Side-chain swaps in a nanobody against a HEPN AbiU2-like protein

The target was a HEPN AbiU2-like domain-containing protein from Actinomycetes, possibly just one domain of it. The site was largely helical, with a hydrophobic patch flanked by acidic side chains.

Target sequence: MDMEQRLGTKLAPESVTTTLIRAGCFLSAYELIKPQVIDRVRDFFLCGIEEGEESYDEVWSEYRQNVVVRNPKNRYLASCDWLVEMKALTAEQVATLGEIQKCRHEVAHELPKLLVDPDFEVRIDLLAAAVEIVRRLGVFWGSITADTDPQFDGQEIEYDDIKSGPYLLMEYLASIAGIGQNG

Starting nanobody, 124 residues: QVQLQESGGGLVQTGGSLRLSCKASGRSLRFYRMAWSRQAPGKQREFVASISSFGGNTYYSGSVKGRFTVSRDNAKETVYLQMNDLKPEDSAVYYCAAAPPGGLFRSVEEADYWGRGTQVTVSS

Predicted structure:
């Protein structure tokens, strides 16, 4: 297919509509992921403790010693490294998060190019990977709650069936983007 | 749920040492705050020592500070209390306790789970 034909295909109304939907879904998915990594890890260490309480500096020290020290200049990467050690994510999935971050930057800042350039597409394979990453994080955090909260004592919980709110939203975005639950 | 079982207690002479262990089953210890307490006959249960979920912080009652060391090995699902320079007043049933993540464990009232206890007797 020559460049004129490829450009015509890329600018077809149904192709532009698909690109816009996928771009929006990708940006939304990214905004769900980053707080789930940085904020959830920090909040886990500080759970139930407010600044100024007697224990605050002690648990903050635990966060620094266990997480921040891994990469003092990049809290996101430090949190990812801790999550890999905890078996919440694989090293391959963390590498994929790096690709997702680059793709998000391109979508956010080069949307006109994404719409018209036939060599550039929204990487929907990365959106599918993002959904799985958020699913695993939900299972990880949900299993900790199930294991440590007395209200779940005596209950038989299937950890892999845990579905977090962020996961449900990501799954919905994936279905809108054309990679979801069509099985 | 967590089930806790202490061991390592026994009879020891004044000045001696013992190492208590607390083995967990049913759930992993790696996210629990852990503590030791003790109860002598006719007395209320008293706090002895605690260790944070990840081992970075410890706290000791004044009566044992400098003589006792709390530690944990999450891979073995075990918490330890090394007791050195034992005195007759250390004689008690020693209990292991666990609480969900949070601030450093400083009071017996914070515990959600208790072990069955192990007797420590220090002779004159």
């Amino acid at each position: 297919m020559d460049m004129e034909q490829r450009l015509g295909t890329k600018l077809a109304p149904e192709s532009v509509t698909t690109t816009l939907i996928r771009a929006g879904c990708f940006l939304s998915a990214y905004e769900l992921i980053k707080p789930q990594v940085i904020d959830r890890v920090r909040d886990f260490f500080l759970c139930g403790i407010e600044e100024g309480e007697e224990s605050y500096d002690e648990v903050w020290s635990e966060y620094r010693q266990n997480v921040v020290v891994r990469n003092p200049k990049n809290r996101y990467l430090a949190s990812c490294d801790w999550l890999v050690e905890m078996k919440a994510l694989t090293a391959e999935q963390v590498a994929t998060l790096g690709e997702i971050q680059k793709c998000r930057h391109e979508v956010a800042h080069e949307l006109p190019k994404l719409l018209v350039d036939p060599d550039f597409e929204v990487r929907i394979d990365l959106l599918a990977a993002a959904v799985e990453i958020v699913r695993r994080l939900g299972v990880f955090w949900g299993s900790i709650t199930a294991d440590t909260d007395p209200q779940f004592d005596g209950q038989e919980i299937e950890y892999d069936d845990i579905k977090s709110g962020p996961y449900l939203l990501m799954e919905y975005l994936a279905s809108i983007a054309g990679i979801g639950q069509n099985g | 749920q967590v089930q806790l079982q202490e061991s390592g207690g026994g009879l020891v002479q004044t000045g001696g040492s013992l190492r208590l262990s607390c083995k967990a089953s049913g759930r992993s210890l790696r996210f629990y705050r852990m503590a030791w307490s003790r109860q002598a006959p006719g007395k209320q249960r008293e706090f002895v020592a605690s260790i944070s979920s990840f081992g970075g912080n410890t706290y000791y009652s004044g009566s044992v500070k400098g003589r006792f060391t709390v530690s944990r090995d999450n891979a073995k699902e075990t918490v330890y209390l090394q007791m050195n320079d034992l005195k007759p007043e250390d004689s008690a049933v020693y209990y292991c306790a666990a609480a969900p993540p949070g601030g450093l464990f400083r009071s017996v009232e914070e515990a959600d789970y208790w072990g069955r206890g192990t007797q420590v007797t220090v002779s004159s």

Numbering runs sequentially along each chain rather than by an antibody scheme. The structures and the direction of every binding change were computed, and none was checked by measurement. Each step was made on the best design so far, called the template, and compared with it.

The first step was G55N in CDR2, where the glycine only grazed the target's Glu62. Predicted affinity decreased sharply, and the complex could no longer be placed with confidence. Glycine can adopt backbone angles that are costly for other residues, so the loop may have depended on that freedom.

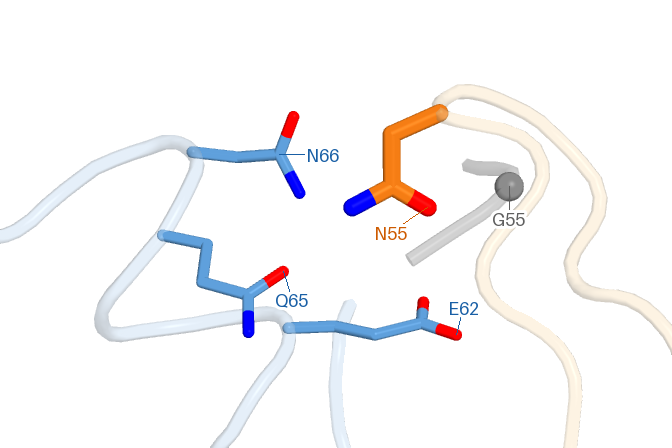
G55N near the target's Glu62, Gln65 and Asn66, with the old residue gray, the new one orange and target residues blue. Each close-up shows one of several predicted models, with close polar atoms joined by dashes; the text goes by what most predictions agree on, which may be fewer bonds.

S52Y, also in CDR2, replaced a serine that lay against the target's Glu62 and hydrogen-bonded to it. The calculation disfavored the swap. Again no reliable pose emerged, though a plausible reading is that a tyrosine ring was too bulky for a spot so close to the target helix.

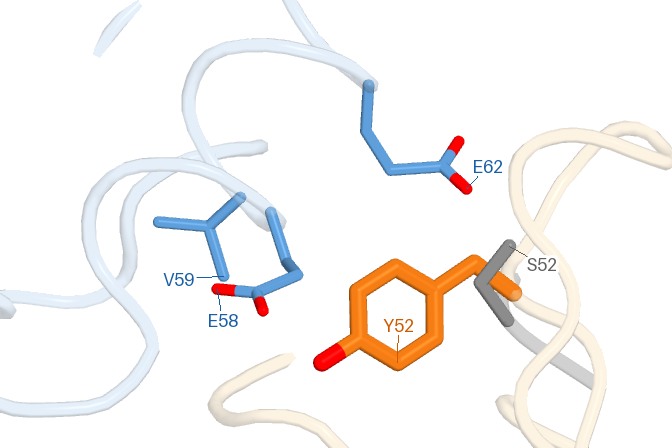
S52Y with the target's Glu58, Val59 and Glu62.

In CDR1, Tyr32 rested on the target's Thr148 and hydrogen-bonded to the backbone of its Asp147. Y32K scored about level with the template, which stayed in place. Lysine kept the hydrogen bond and lost the packing, while the binder's Arg27 gained bonds to the target backbone at Ala146 and Phe152. The gains and losses may have cancelled.

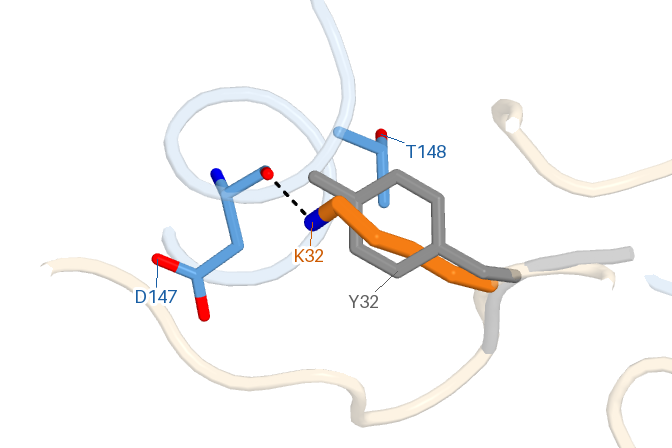
Y32K with the target's Asp147 and Thr148.

Pro100 in CDR3 also leaned on the target's Thr148, and the next swap was P100F. It was predicted to be harmful. The ring kept that contact and reached the target's Pro150, but the binder's Phe54 and Asn57 lost hydrogen bonds to the target's Glu62 and Glu58, respectively. Extra bulk here may have nudged CDR2 out of position.

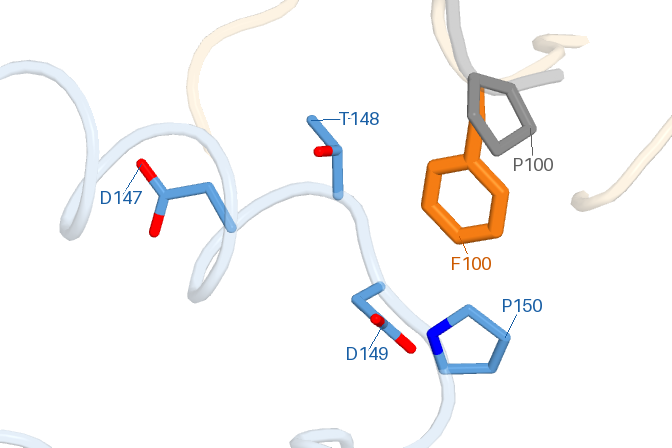
P100F beside target residues Asp147 through Pro150.

Y32F removed just the hydroxyl from the tyrosine that contacted the target's Asp147 backbone and Thr148. Predicted affinity increased, and this became the template. Phenylalanine kept the Thr148 packing without the hydrogen bond. Elsewhere, the binder's Phe31, Arg106 and Tyr113 picked up the target's Met86, Ser55 and Pro150, respectively. A hydroxyl must shed water to bind, and this one perhaps never repaid that cost.

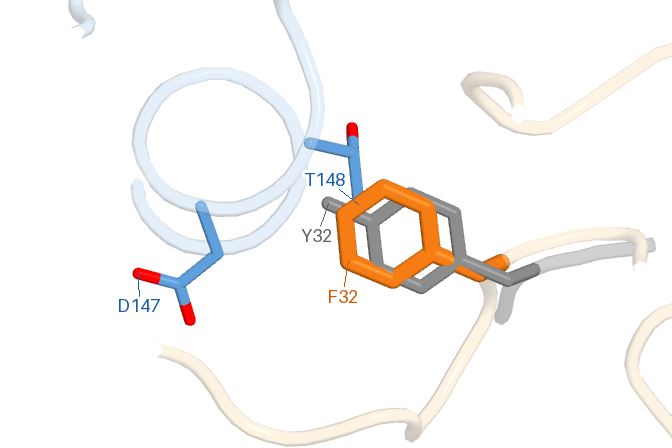
Y32F with the target's Asp147 and Thr148.

P101I changed a CDR3 proline that sat against the target's Phe44 and Thr148. The result scored far below the template. Isoleucine touched the target's Phe44 and Phe45 but left Thr148, and the pose shifted, pulling the binder's Phe31 and Phe54 off the target's Phe140 and Trp82. Proline's compact ring and restricted backbone probably held the loop in a shape that hydrophobicity alone could not supply.

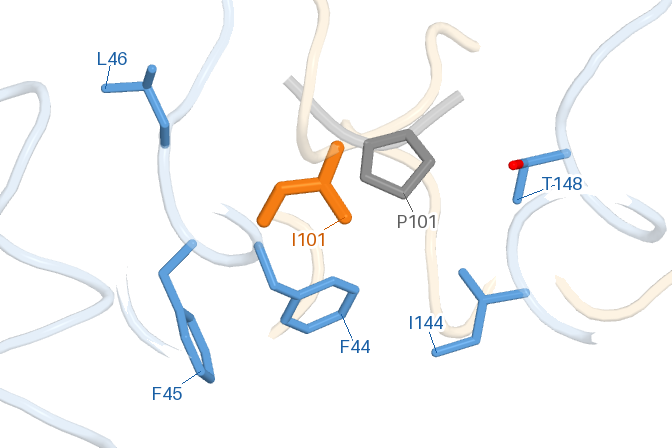
P101I among the target's Phe44, Phe45, Ile144 and Thr148.

The next step paired P100A with F105L in CDR3. Pro100 had packed against the target's Thr148, whereas Phe105 had no lasting target contact. The pair was computed to be favorable and was carried forward. Alanine still touched Thr148, leucine stayed clear of the target, and the binder's Arg106 lost its bond to the target's Ser55. These contacts did not explain the gain, and neither swap can be credited alone.

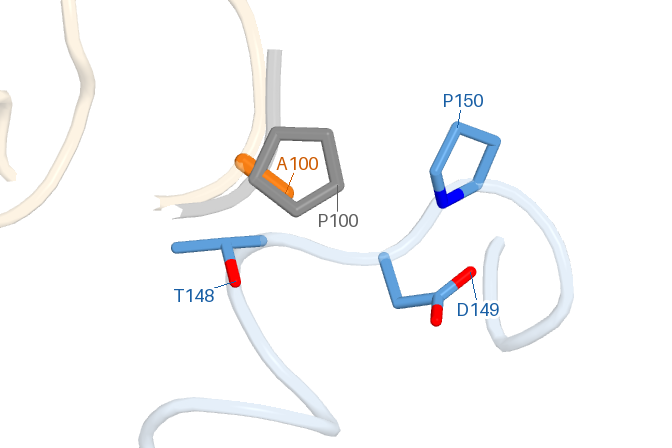
P100A with the target's Thr148, Asp149 and Pro150.

S52N and F54N came together in CDR2. Ser52 had hydrogen-bonded to the target's Glu62, as had the backbone of Phe54, which also packed against the target's Phe44, Phe45, Glu62, Asn66 and Trp82. The pair was predicted to be harmless but no improvement, so it was dropped. Asn52 made only glancing contact, and Asn54 hydrogen-bonded to the target's Asn66. The binder's Arg33 formed a salt bridge with the target's Glu62, and its Asn57 traded earlier bonds for one to the target's Gln65. This polar network may have offset the lost aromatic packing.

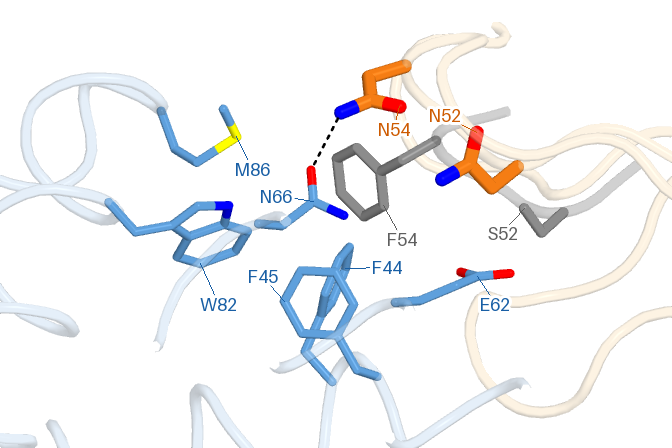
S52N and F54N with the target's Phe44, Phe45, Glu62, Asn66 and Trp82.

Between those positions lay Ser53, which just brushed the target's Glu62. S53I was favored by the calculation and joined the template. Isoleucine made no persistent target contact, although the binder's distant Arg106 packed against the target's Glu54 and recovered a salt bridge with it that had lapsed. Any benefit was presumably indirect, perhaps through a branched side chain steadying CDR2.

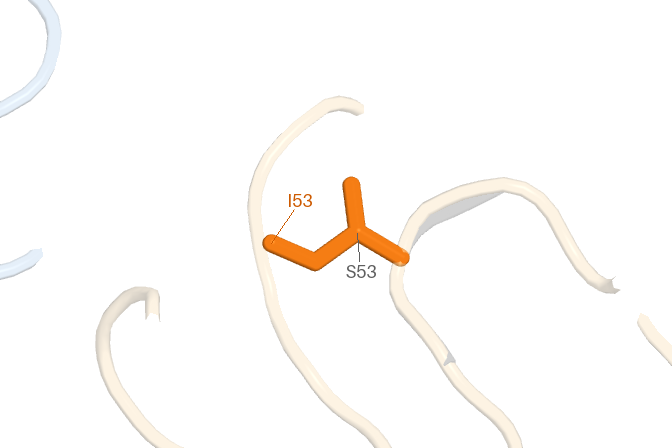
S53I, with no target residue close enough to be drawn.

R106N replaced that CDR3 arginine, which by then formed salt bridges with the target's Glu54 and Glu58 and a hydrogen bond with its Ser55. Predicted affinity decreased steeply. Asparagine only packed against the target's Ile49, and the binder moved, losing contacts in both CDR1 and CDR2. A short, neutral side chain apparently could not replace a long cation between two carboxylates.

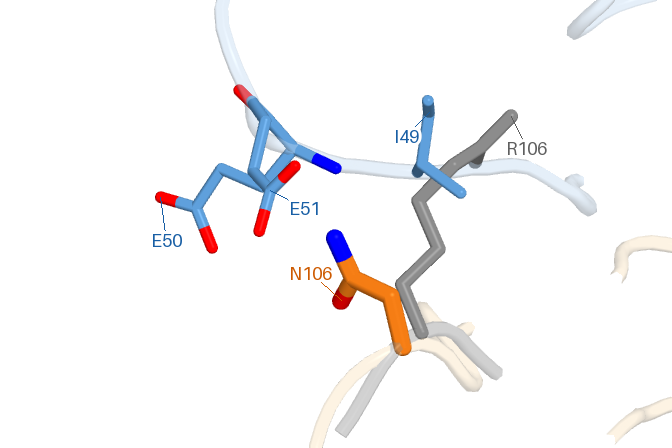
R106N near the target's Ile49, Glu50 and Glu51, with the old binder laid onto the new pose.

R30W and F54W were tried jointly. Arg30 in CDR1 lay on the target's Met86 and hydrogen-bonded to its backbone, while Phe54 contacted the target's Phe44, Phe45, Asn66 and Glu62. The double swap scored below the template. Trp30 kept only the packing, and Trp54 spread onto the target's Trp82 and Met86. Meanwhile the binder's Phe31 lost Met86 and its Pro101 lost Phe44, so the larger rings may have displaced existing contacts.

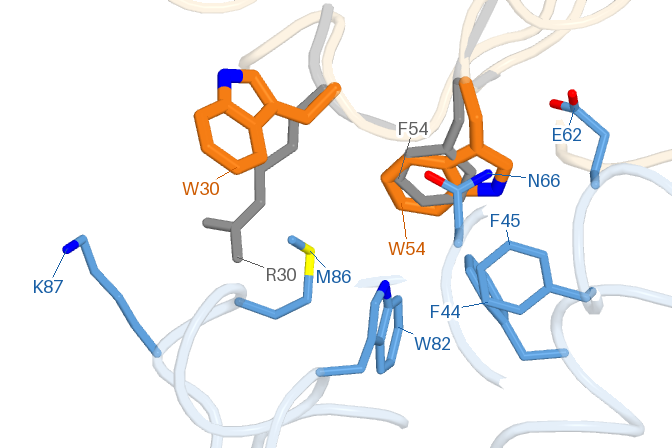
R30W and F54W with the target's Phe44, Phe45, Glu62, Trp82 and Met86.

At the end of CDR3, Tyr113 packed against the target's Pro150 and Asp153 and hydrogen-bonded to the latter. Y113I was strongly disfavored by the calculation. Isoleucine held none of those contacts, and the binder's Pro101 and Arg106 let go of the target's Phe44 and Glu54. It likely lacked the reach, flat face and hydroxyl needed to secure this edge.

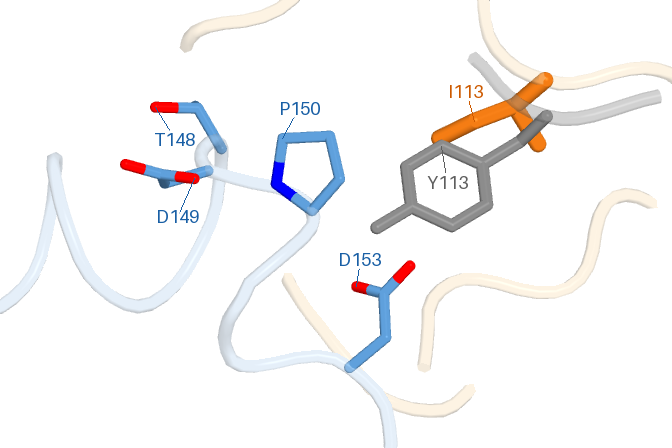
Y113I with the target's Thr148, Pro150 and Asp153.

R30W was then made alone, again replacing the arginine that packed on and bonded to the target's Met86. It was computed to be unfavorable. Tryptophan kept the packing without the backbone hydrogen bond, and the binder's Arg106 lost the target's Glu54. Arginine's polar tip probably suited this spot better. Since this swap was costly by itself, the earlier double result could not be pinned on F54W.

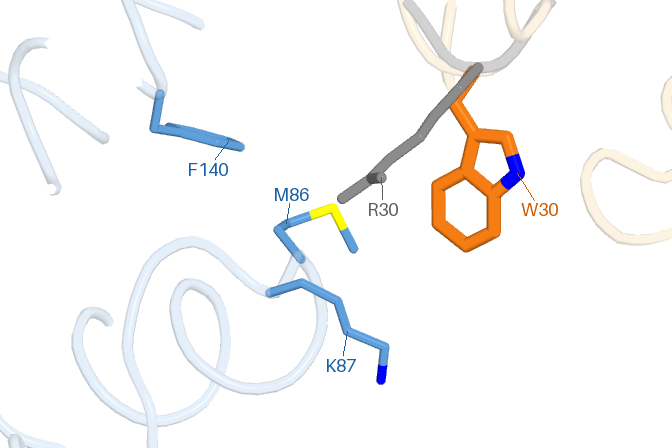
R30W with the target's Met86, Lys87 and Phe140.

P101E and L104P altered two CDR3 contacts, the proline on the target's Phe44 and Thr148 and the leucine on its Glu58. Together they were predicted to be very harmful. Glu101 found no stable partner, and Pro104 touched the target's Ser55 instead of Glu58. A carboxylate beside a hydrophobic patch on an acidic surface is a likely liability, but relocating a proline could also have reshaped the loop.

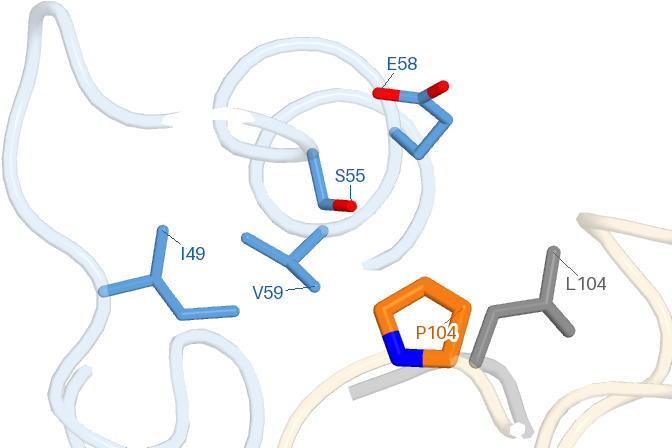
L104P with the target's Ile49, Ser55, Glu58 and Val59.

F32Y put the hydroxyl back on the CDR1 ring that rested on the target's Thr148. Predicted affinity decreased. The hydrogen bond to the target's Asp147 backbone returned, while the binder's Arg106 lost its hold on the target's Glu54. The preference for phenylalanine thus held in two backgrounds, suggesting that this hydrogen bond cost more than it gave.

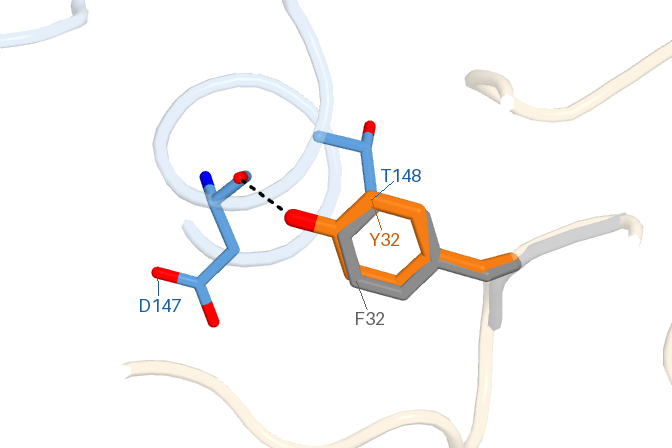
F32Y with the target's Asp147 and Thr148.

F54L was combined with D112E. The binder's Phe54 had packed against the target's Phe44, Phe45 and Asn66, with a backbone bond to Glu62, and Asp112 in CDR3 had touched the target's Pro150. This design scored below the template. Leucine lost Phe44 but kept the rest, and glutamate still touched Pro150. Thinner packing without a new polar network may have been responsible, though the two swaps were not separated.

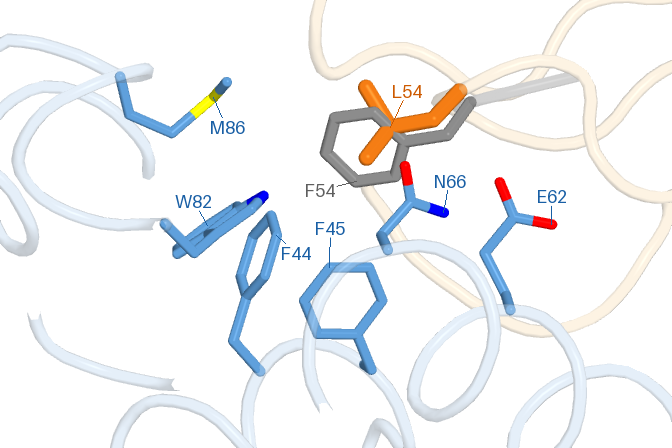
F54L with the target's Phe44, Phe45, Glu62 and Asn66.

F31L and P101L put leucines on both sides of the target's Phe44. Phe31 in CDR1 had also contacted the target's Met86, Phe140 and Ile144, and Pro101 its Thr148. The pair was computed to be highly unfavorable, and no trustworthy pose remained. Either the lost aromatic surface or the lost proline could have caused this.

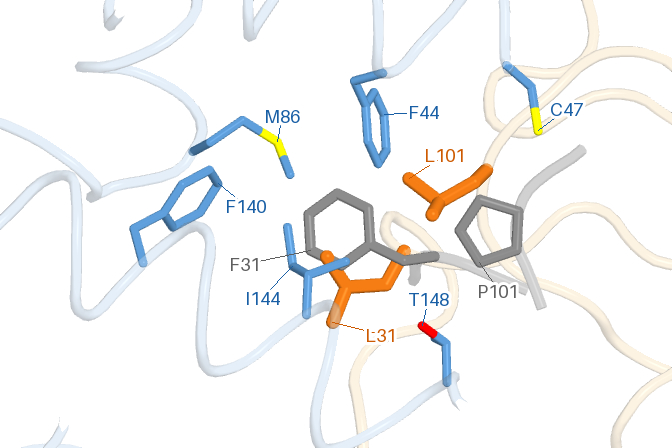
F31L and P101L with the target's Phe44, Met86, Phe140, Ile144 and Thr148.

The best design overall was the template reached with S53I, carrying Y32F, S53I, P100A and F105L. It scored far above the start, and its interface was predicted with confidence.

Final sequence: QVQLQESGGGLVQTGGSLRLSCKASGRSLRFFRMAWSRQAPGKQREFVASISIFGGNTYYSGSVKGRFTVSRDNAKETVYLQMNDLKPEDSAVYYCAAAAPGGLLRSVEEADYWGRGTQVTVSS

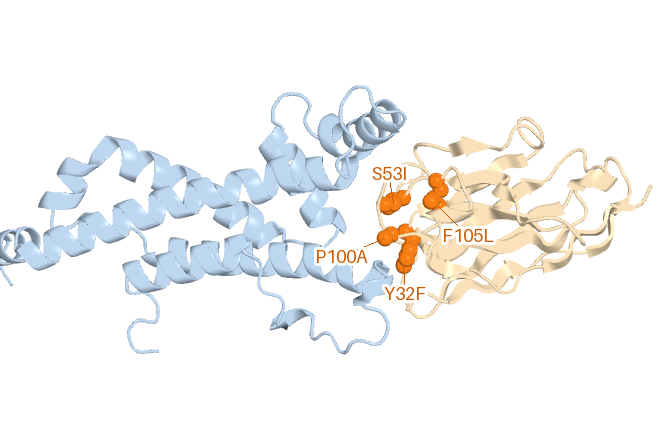
The final complex, with the target pale blue, the binder pale orange and side chains that differ from the start as orange spheres.

The predictions favored covering the target's hydrophobic patch around Phe44 with the binder's Phe31 and Pro101. Every design that lost Pro101 scored far lower, while Phe31 was never changed alone. Against the target's Thr148, they favored a plain aromatic ring at binder position 32 and a small residue at 100. The edges called for a long cation, Arg106, at the target's Glu54 and Glu58, a hydroxyl-bearing ring, Tyr113, at its Pro150 and Asp153, and Arg30 at its Met86 backbone.

In the binder's CDR2, the calculations favored Gly55, a small residue at 52 and isoleucine at 53. Phe54 served well, although asparagines at 52 and 54 together did about equally. The things to avoid were bulky rings at 30, 52 and 100, a hydroxyl on the ring at 32, and shorter side chains at 106 and 113. Added contacts at one position often came with losses elsewhere, and the favored swaps mostly left the direct contacts in place.